A binder at this site on the target, a Streptomyces protein of the polyketide cyclase/dehydrase superfamily, faced a problem of mixed chemistry. Nonpolar and aromatic side chains lay among acidic and basic ones, across helices, loops and strands, so covering the greasy surface also meant accommodating the charges beside it.

Target sequence: MRYADQPTTHREVRVAADPARVWEIVADVEAMTRWSPELERVEWCDGATGPAVGVRYAGHNRHPLNGEWRTVSEITEYAPGRMLTWCVLDVDGRFGKASEGPADRMAAWSFALSPAPEGGTLLRQSVTIGPGRSGLSAFIERTPEREEAIVAYRLDELGKGMEATLAGIKQAAEDTAAR

Starting binder, a nanobody (VHH): QVQLVESGGGSVQAGGSLRLSCAASGNISDNFVFGWFRQAPGKEREGVAALIWRIDITYYADSVKGRFTVSLDNAKNTVYLQMNSLKPEDTALYYCAAREEFVFLSLNFFRGYDYWGQGTQVTVSA

Predicted structure:
Amino acid sequence: MRYADQPTTHREVRVAADPARVWEIVADVEAMTRWSPELERVEWCDGATGPAVGVRYAGHNRHPLNGEWRTVSEITEYAPGRMLTWCVLDVDGRFGKASEGPADRMAAWSFALSPAPEGGTLLRQSVTIGPGRSGLSAFIERTPEREEAIVAYRLDELGKGMEATLAGIKQAAEDTAAR
Amino acid sequence: QVQLVESGGGSVQAGGSLRLSCAASGNISDNFVFGWFRQAPGKEREGVAALIWRIDITYYADSVKGRFTVSLDNAKNTVYLQMNSLKPEDTALYYCAAREEFVFLSLNFFRGYDYWGQGTQVTVSA
Repeated sequence: MRYADQPTTHREVRVAADPARVWEIVADVEAMTRWSPELERVEWCDGATGPAVGVRYAGHNRHPLNGEWRTVSEITEYAPGRMLTWCVLDVDGRFGKASEGPADRMAAWSFALSPAPEGGTLLRQSVTIGPGRSGLSAFIERTPEREEAIVAYRLDELGKGMEATLAGIKQAAEDTAAR
Repeated sequence: QVQLVESGGGSVQAGGSLRLSCAASGNISDNFVFGWFRQAPGKEREGVAALIWRIDITYYADSVKGRFTVSLDNAKNTVYLQMNSLKPEDTALYYCAAREEFVFLSLNFFRGYDYWGQGTQVTVSA
């Protein structure tokens, strides 16, 4: 896949808990700090106090390799018990013209929940890269002959992150359900 | 457990060339990132070049770009640093280093290295 193809990947896990319980964990955007080694805190933007379509939040990130950086996300789908979608925006114009909204997103992420056929919840996390400019597109421009390899590596990297996130959510949901 | 052994250092006049080698052994895979670092007397150690093995992409410090080339011989598990058009400012102790994973978000290819060689001296005379 190339950047212009809107490359995408997903991971899925079965959770031994009802969709309502899994949703409580997934929709708690501030609690994402528990699953990500990089995300230290979430700050709601513009006076918002929780998730809703059109609401933005800033992620404050830290990593020994990367230092500190800020991400800004806008929620674009919010269907309790079923779907949460958000877009990562380049509001500071780090990679080109500053993002004005989801059409210029660097990436889109989602959690999707459905009843599992054998009981519990099927939890899927998905990511789609682009179409807006990002650190990845800037990196590709430096070595364009390697574009497909770069995109494939980034999708694999994101997939491993999603596996870790889904495992953490599964454990939390199942631990609470066992109570 | 990864071991790195540098060789190929020495003395050369300005404008000359040297090729450094870094033999890697142990539990190594194509998830590794290799780096070359240098430390001049009285200065902090700095990154020179990095190679992302799995996708065969290289990155260079601005001070060496166009003069230095990093490469990997998969058959020998050996990383090379070809240094051309050497300057007295390139005089330093050169280290090979490795880390197991690459993180695109940082674009900082010179941090987080877990394994280090002992170093090989490069001296460039005017």

Residues were numbered sequentially along each chain, without an antibody numbering scheme. Every structure and outcome described here was a computational prediction, and none came from experiment.

At the start, the binder's CDR2 lay against the helical face around target Arg142, Arg146 and Tyr153, while CDR3 spanned from target Phe139 and Arg154 to Leu65 and Asn66. In each round, a script introduced substitutions into the best design so far, called the parent.

Round 1 introduced F104D into CDR3, where Phe104 had packed against target Leu136, Phe139, Ile150, Tyr153 and Arg154. The substitution likely disfavored complex formation, and the parent was kept. The binder shifted, Asp104 made only a backbone hydrogen bond to target Arg154, and binder Val103 and Leu105 lost their packing. The short carboxylate apparently gave up a broad nonpolar contact without gaining a salt bridge in return.

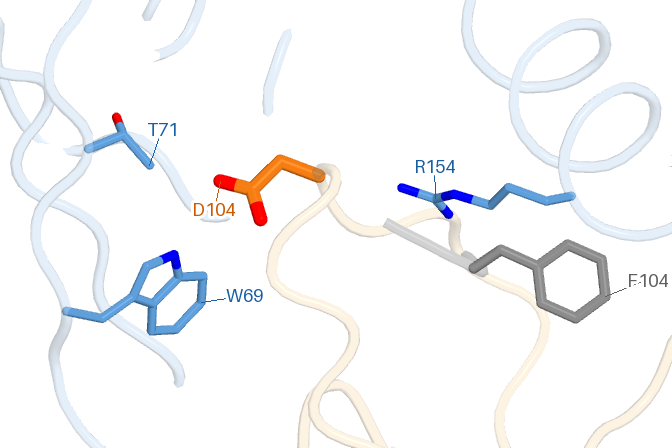
F104D near target Trp69, Thr71 and Arg154, with the old binder overlaid on the new pose, the old side chain gray, the new one orange and target residues blue. Each close-up shows one of several predicted models, with close polar atoms joined by dashes; some don't hold up in repeat predictions, and the text doesn't count them.

Round 2 combined N31R in CDR1 with V103N in CDR3. Asn31 had made no steady contact, and Val103 had rested on target Leu65. When the pair was modeled, the complex was stabilized, and this variant became the parent. Arg31 formed a salt bridge with target Asp156 and engaged Tyr153 through packing and a backbone hydrogen bond, although it lay near the like charge of Lys160. Asn103 only grazed target His63, Leu65 and Asn66. The salt bridge was a plausible contributor, but neither substitution was tested alone.

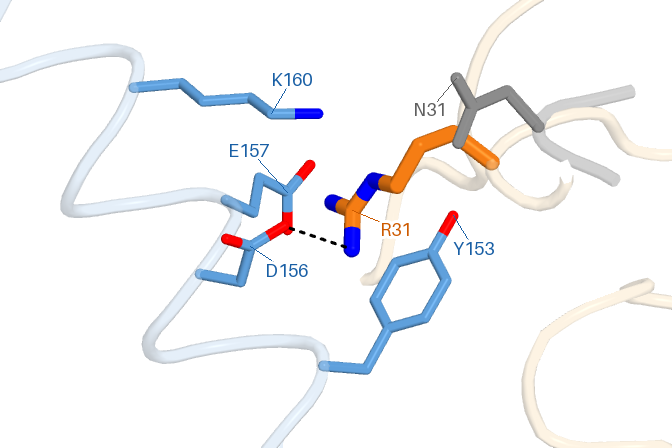
N31R with target Tyr153, Asp156, Glu157 and Lys160.

Round 3 made I55L in CDR2. Ile55 had packed on target Ala149, Ile150 and Tyr153, with a backbone hydrogen bond to Arg146. With leucine in place, predicted affinity held about level, and the parent stayed. Leu55 reproduced these contacts, suggesting that the patch accepted either branching pattern of an aliphatic side chain.

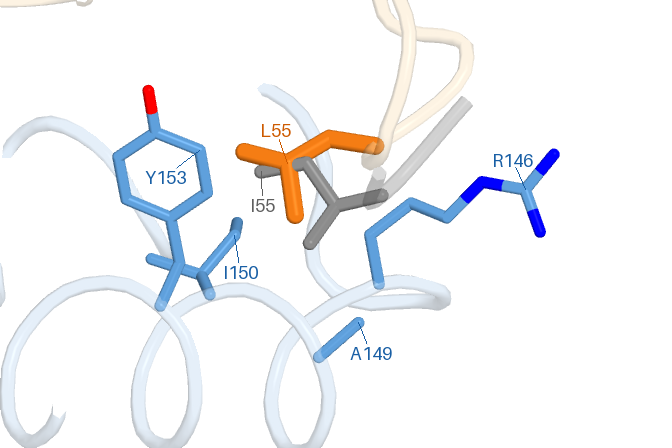
I55L with target Arg146, Ala149, Ile150 and Tyr153.

Round 4 tested F104R, replacing the ring that lay against target Leu136, Phe139, Ile150 and Tyr153. The predicted consequence was strengthened binding, and the substitution was carried forward. In a shifted pose, Arg104 formed a salt bridge with target Glu38 and packed on His63 and Arg154, despite the latter's like charge. Binder Glu101 gained a hydrogen bond to target Tyr153, and binder Phe102 moved from target Phe139 to His63. Reaching Glu38 with a long cation, together with this rearrangement, probably outweighed the lost aromatic packing.

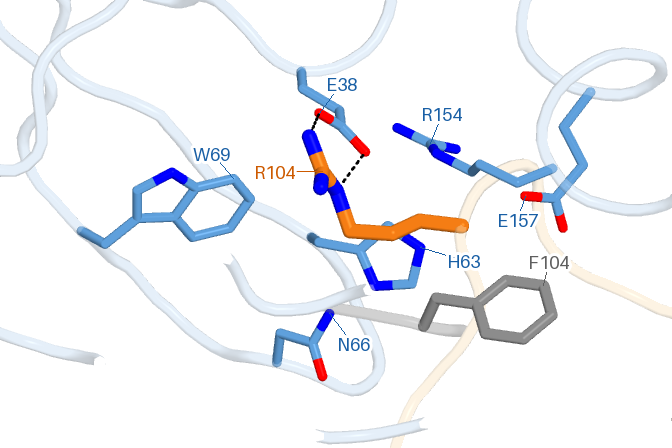
F104R with target Glu38, His63 and Arg154, the old binder overlaid on the new pose.

Round 5 applied R104Y to the arginine now paired with target Glu38. This likely disfavored complex formation, so arginine was retained. The pose moved again, and Tyr104 packed on target Gly135, Leu136, Phe139 and Arg154, also hydrogen bonding to Arg154. The contacts gained by binder Glu101 disappeared. An aromatic ring seemed to draw the loop back toward the nonpolar patch at the expense of the salt bridge.

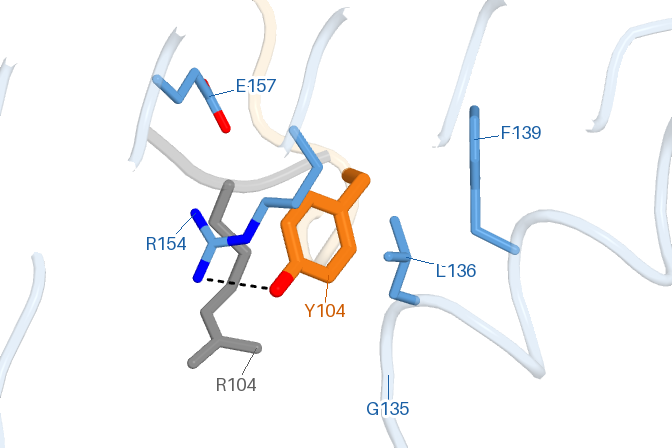
R104Y with target Gly135, Leu136, Phe139 and Arg154, the old binder overlaid on the new pose.

Round 6 introduced R99K near the start of CDR3, where Arg99 had only brushed target Leu65. When it was modeled, the complex was greatly destabilized, and the parent stood. The variant could not be placed reliably on the target. So faint a contact did not explain this, though Arg99 may have supported the loop's shape.

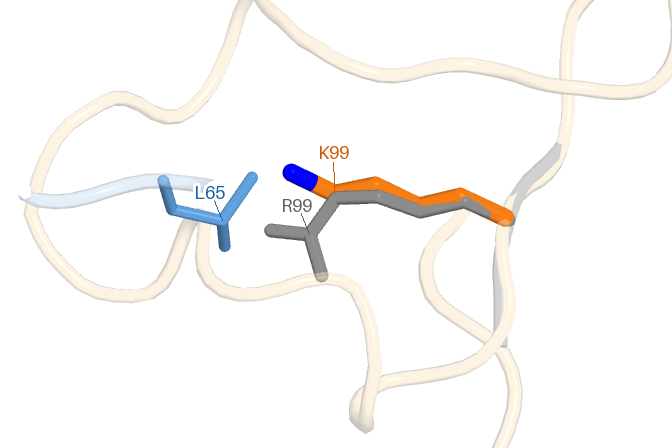
R99K near target Leu65, the variant overlaid on the parent's pose.

Round 7 paired R111T with G112D at CDR3 positions that both lay in marginal contact with target Leu65. Predicted affinity fell steeply, and the pair was discarded. No dependable binding geometry emerged. Losing a positive charge, adding a negative one or restricting the glycine backbone could each have disturbed the loop.

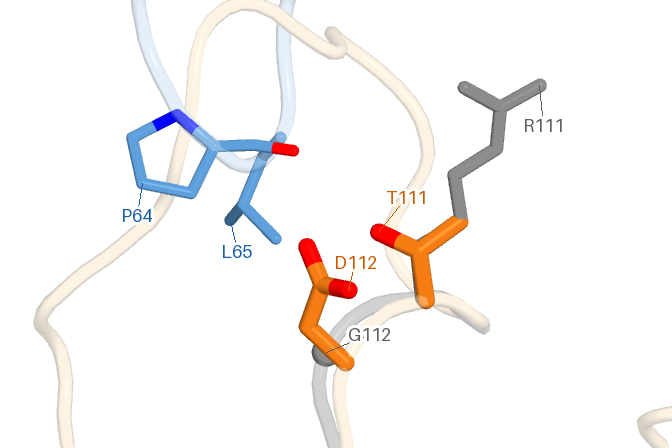
R111T and G112D near target Pro64 and Leu65, the variant overlaid on the parent's pose.

Round 8 made S106I in CDR3, where Ser106 had packed on target Leu65 and hydrogen bonded to Asn66. The modeled consequence was greatly weakened binding, leaving the parent in place. Ile106 still touched Leu65 but could not supply the side-chain hydrogen bond. Neighboring backbone groups bonded to Asn66 instead, while binder Phe102 lost target His63 and Pro64, and binder Asn108 lost its bond to the Leu65 backbone. A bulky nonpolar group seemed ill suited to this polar spot.

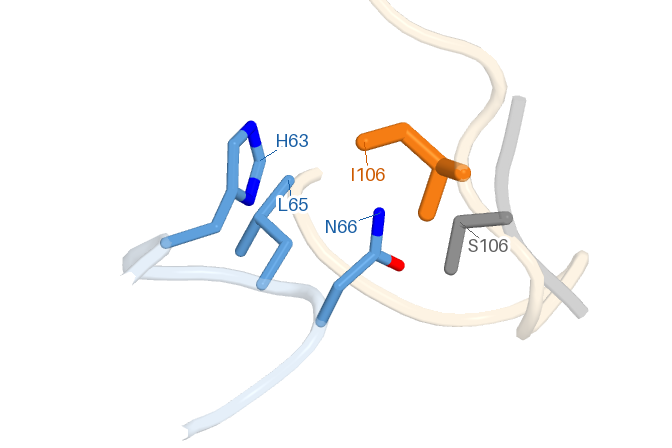
S106I with target His63, Leu65 and Asn66.

Round 9 tried S106A, removing only the hydroxyl that bonded to target Asn66. This likely disfavored complex formation, though less severely than isoleucine, and serine was kept. Ala106 still packed on target Leu65, but the hydrogen bonds from binder positions 106 and 108 were again lost. The comparison suggested that the hydroxyl mattered in itself and that bulk added a further cost.

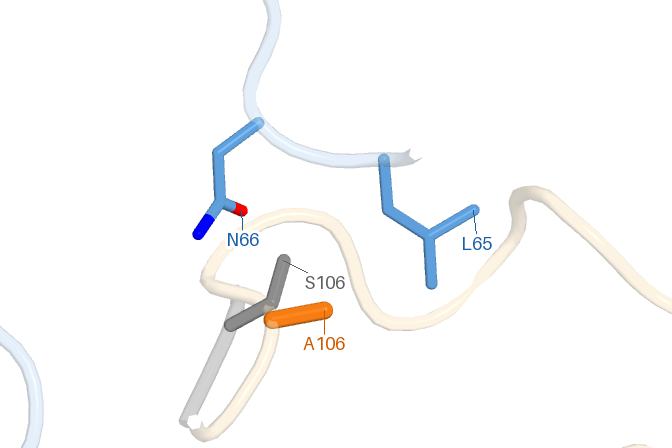
S106A with target Leu65 and Asn66.

Round 10 introduced L105F in CDR3, where Leu105 had nestled against target Phe139 and Tyr153. In the model, the complex was strongly destabilized, and the parent was unchanged. The binder shifted, leaving Phe105 with just a glancing contact to target Asn66 and pulling binder Phe102 off target His63, Pro64 and Leu65. A rigid ring probably could not fit where leucine had.

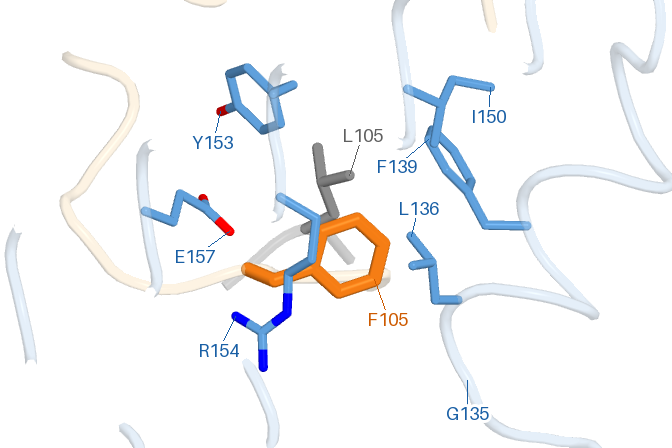
L105F with target Phe139, Ile150, Tyr153 and Arg154.

Round 11 made T58Q in CDR2, at a threonine that scarcely reached target Arg142. With glutamine there, predicted affinity dropped sharply, so Thr58 stayed. The prediction gave no trustworthy pose, and the contacts offered no explanation.

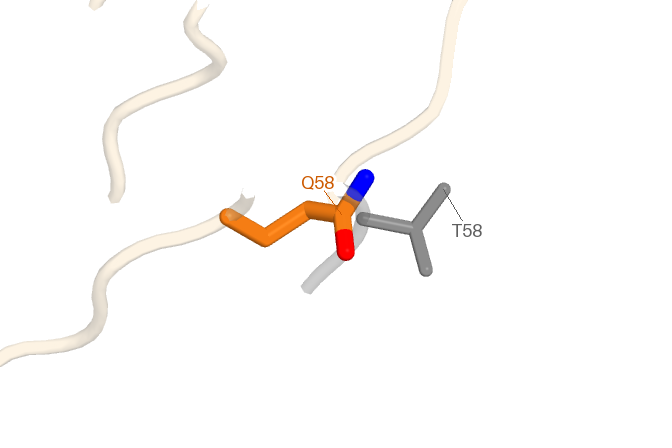
T58Q, with no target residue close enough to be drawn.

Round 12 tested S106K at the serine contacting target Leu65 and Asn66. The expected consequence was much weaker binding, and the substitution was dropped. No convincing arrangement of the complex was found, consistent with a position that needed a small hydrogen-bonding group and had little room for a long, charged one.

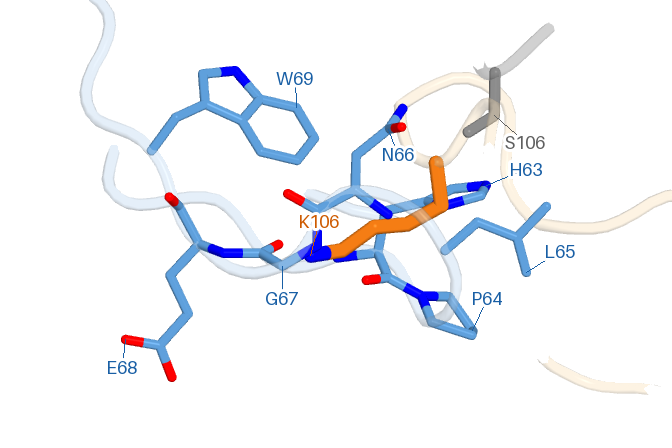
S106K beside target residues His63 through Trp69, the variant overlaid on the parent's pose.

Round 13 introduced Y59D in CDR2, where Tyr59 had packed against target Arg142. It likely disfavored complex formation by a wide margin, and the parent was retained. Asp59 formed a salt bridge with Arg142 and touched target Phe139, but the pose shifted, carrying binder Phe102 from target His63 to Asp156, Glu157 and Lys160. The ion pair apparently could not replace the ring's packing or preserve the binder's orientation.

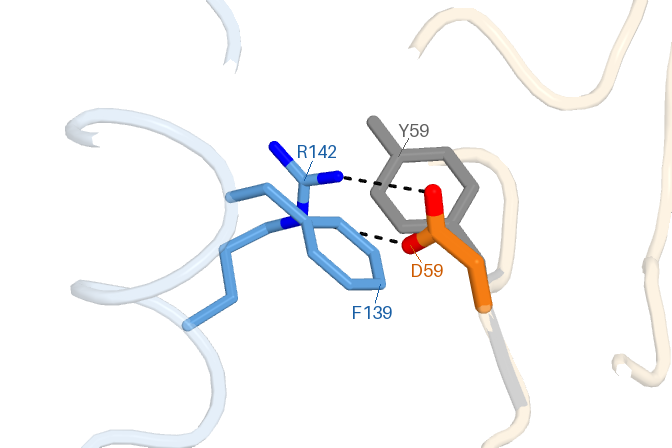
Y59D with target Phe139 and Arg142, the old binder overlaid on the new pose.

Round 14 made R111K in CDR3, where Arg111 had only skimmed target Leu65. When it was modeled, the complex was stabilized, and the variant became the parent. Lys111 packed on Leu65, while binder Asn103 gained packing and a hydrogen bond with target Glu38. Lysine's slimmer chain may have fitted better against the leucine while preserving the charge.

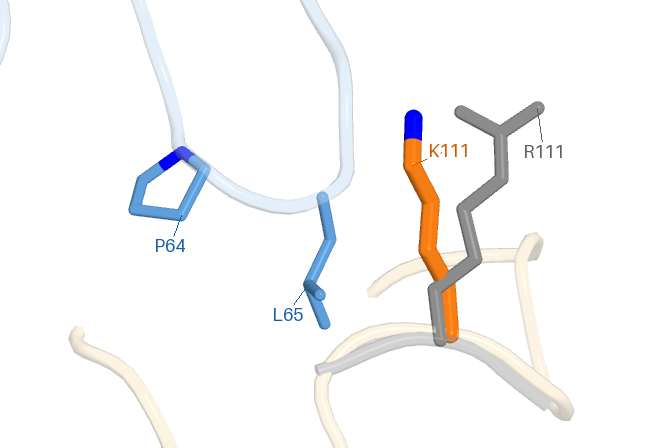
R111K with target Pro64 and Leu65.

Round 15 combined I55L with F109I. Ile55 had contacted target Arg146, Ala149 and Tyr153, and Phe109 in CDR3 had packed on target Phe139. Predicted affinity fell, and neither substitution was kept. Leu55 maintained its contacts and added target Ile150, whereas Ile109 made no lasting contact, and binder Ile57 also lost target Phe139. Because I55L alone had been neutral in an earlier parent, loss of the ring at 109 was the likelier cause.

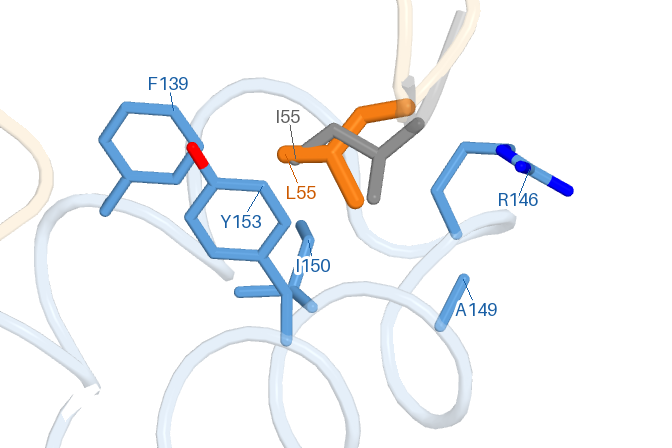
I55L with target Arg146, Ala149, Ile150 and Tyr153.

Round 16 paired F102I with R104Y. Phe102 had covered target His63, Pro64 and Leu65, while Arg104 had bridged to Glu38 and packed on Arg154. The computed consequence was greatly weakened binding, so the parent remained. Ile102 lost His63, Tyr104 kept only the Arg154 packing, and binder Asn103 lost Glu38 and Arg154. Releasing Glu38 probably contributed, as in round 5, but the share due to F102I was not isolated.

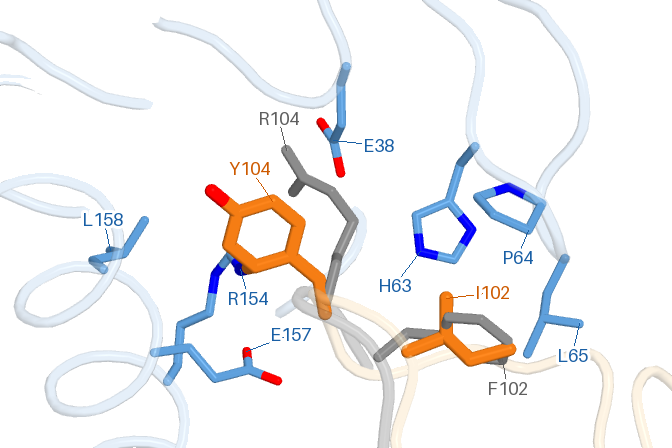
F102I and R104Y with target Glu38, His63, Pro64, Leu65 and Arg154.

Round 17 introduced L105H. Leu105 had packed on target Phe139 and Tyr153, with a backbone hydrogen bond to Glu157. The substitution likely disfavored complex formation strongly and was not adopted. In a shifted pose, His105 packed against and hydrogen bonded to target Asn66, and binder Phe102 lost target His63. Like phenylalanine, histidine left the aromatic patch, suggesting that an aliphatic side chain fitted it better than a ring.

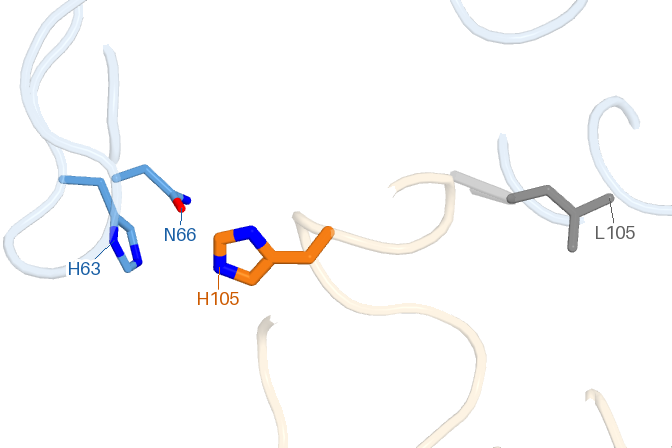
L105H with target His63 and Asn66, the old binder overlaid on the new pose.

The best design overall came from round 14 and carried N31R, V103N, F104R and R111K. It was predicted to bind far better than the starting nanobody, with a confidently modeled interface.

Final sequence: QVQLVESGGGSVQAGGSLRLSCAASGNISDRFVFGWFRQAPGKEREGVAALIWRIDITYYADSVKGRFTVSLDNAKNTVYLQMNSLKPEDTALYYCAAREEFNRLSLNFFKGYDYWGQGTQVTVSA

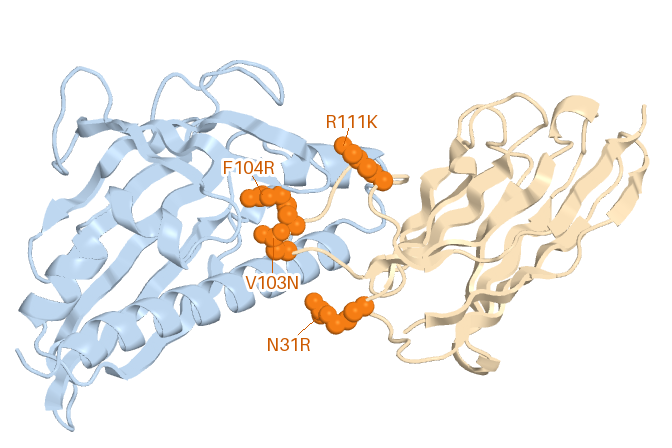
The whole final complex, with the target pale blue, the binder pale orange and side chains that differ from the start as orange spheres.

Overall, the predictions favored nonpolar and aromatic cover on the target's helical face. Binder Leu105, Ile57 and probably the ring of Phe109 suited target Phe139, either isoleucine or leucine at 55 suited Ala149 and Tyr153, and Tyr59 suited Arg142. Across the site, they favored a long cation at binder position 104 for target Glu38, supported by Asn103, and a small hydroxyl at 106 for target Asn66. Binder Phe102 lay over target His63 to Leu65, and lysine was preferred to arginine at 111 beside Leu65. Binder Arg54 paired with target Asp156, a contact that Arg31 no longer made in the final model.

The predictions disfavored rings at binder position 105, aspartate at 59 or 104, an aromatic in place of Arg104, and every tested replacement of Ser106. They also argued for care at Thr58, Arg99 and the 111–112 pair, where faint contact with the target did not mean that a residue could be changed freely.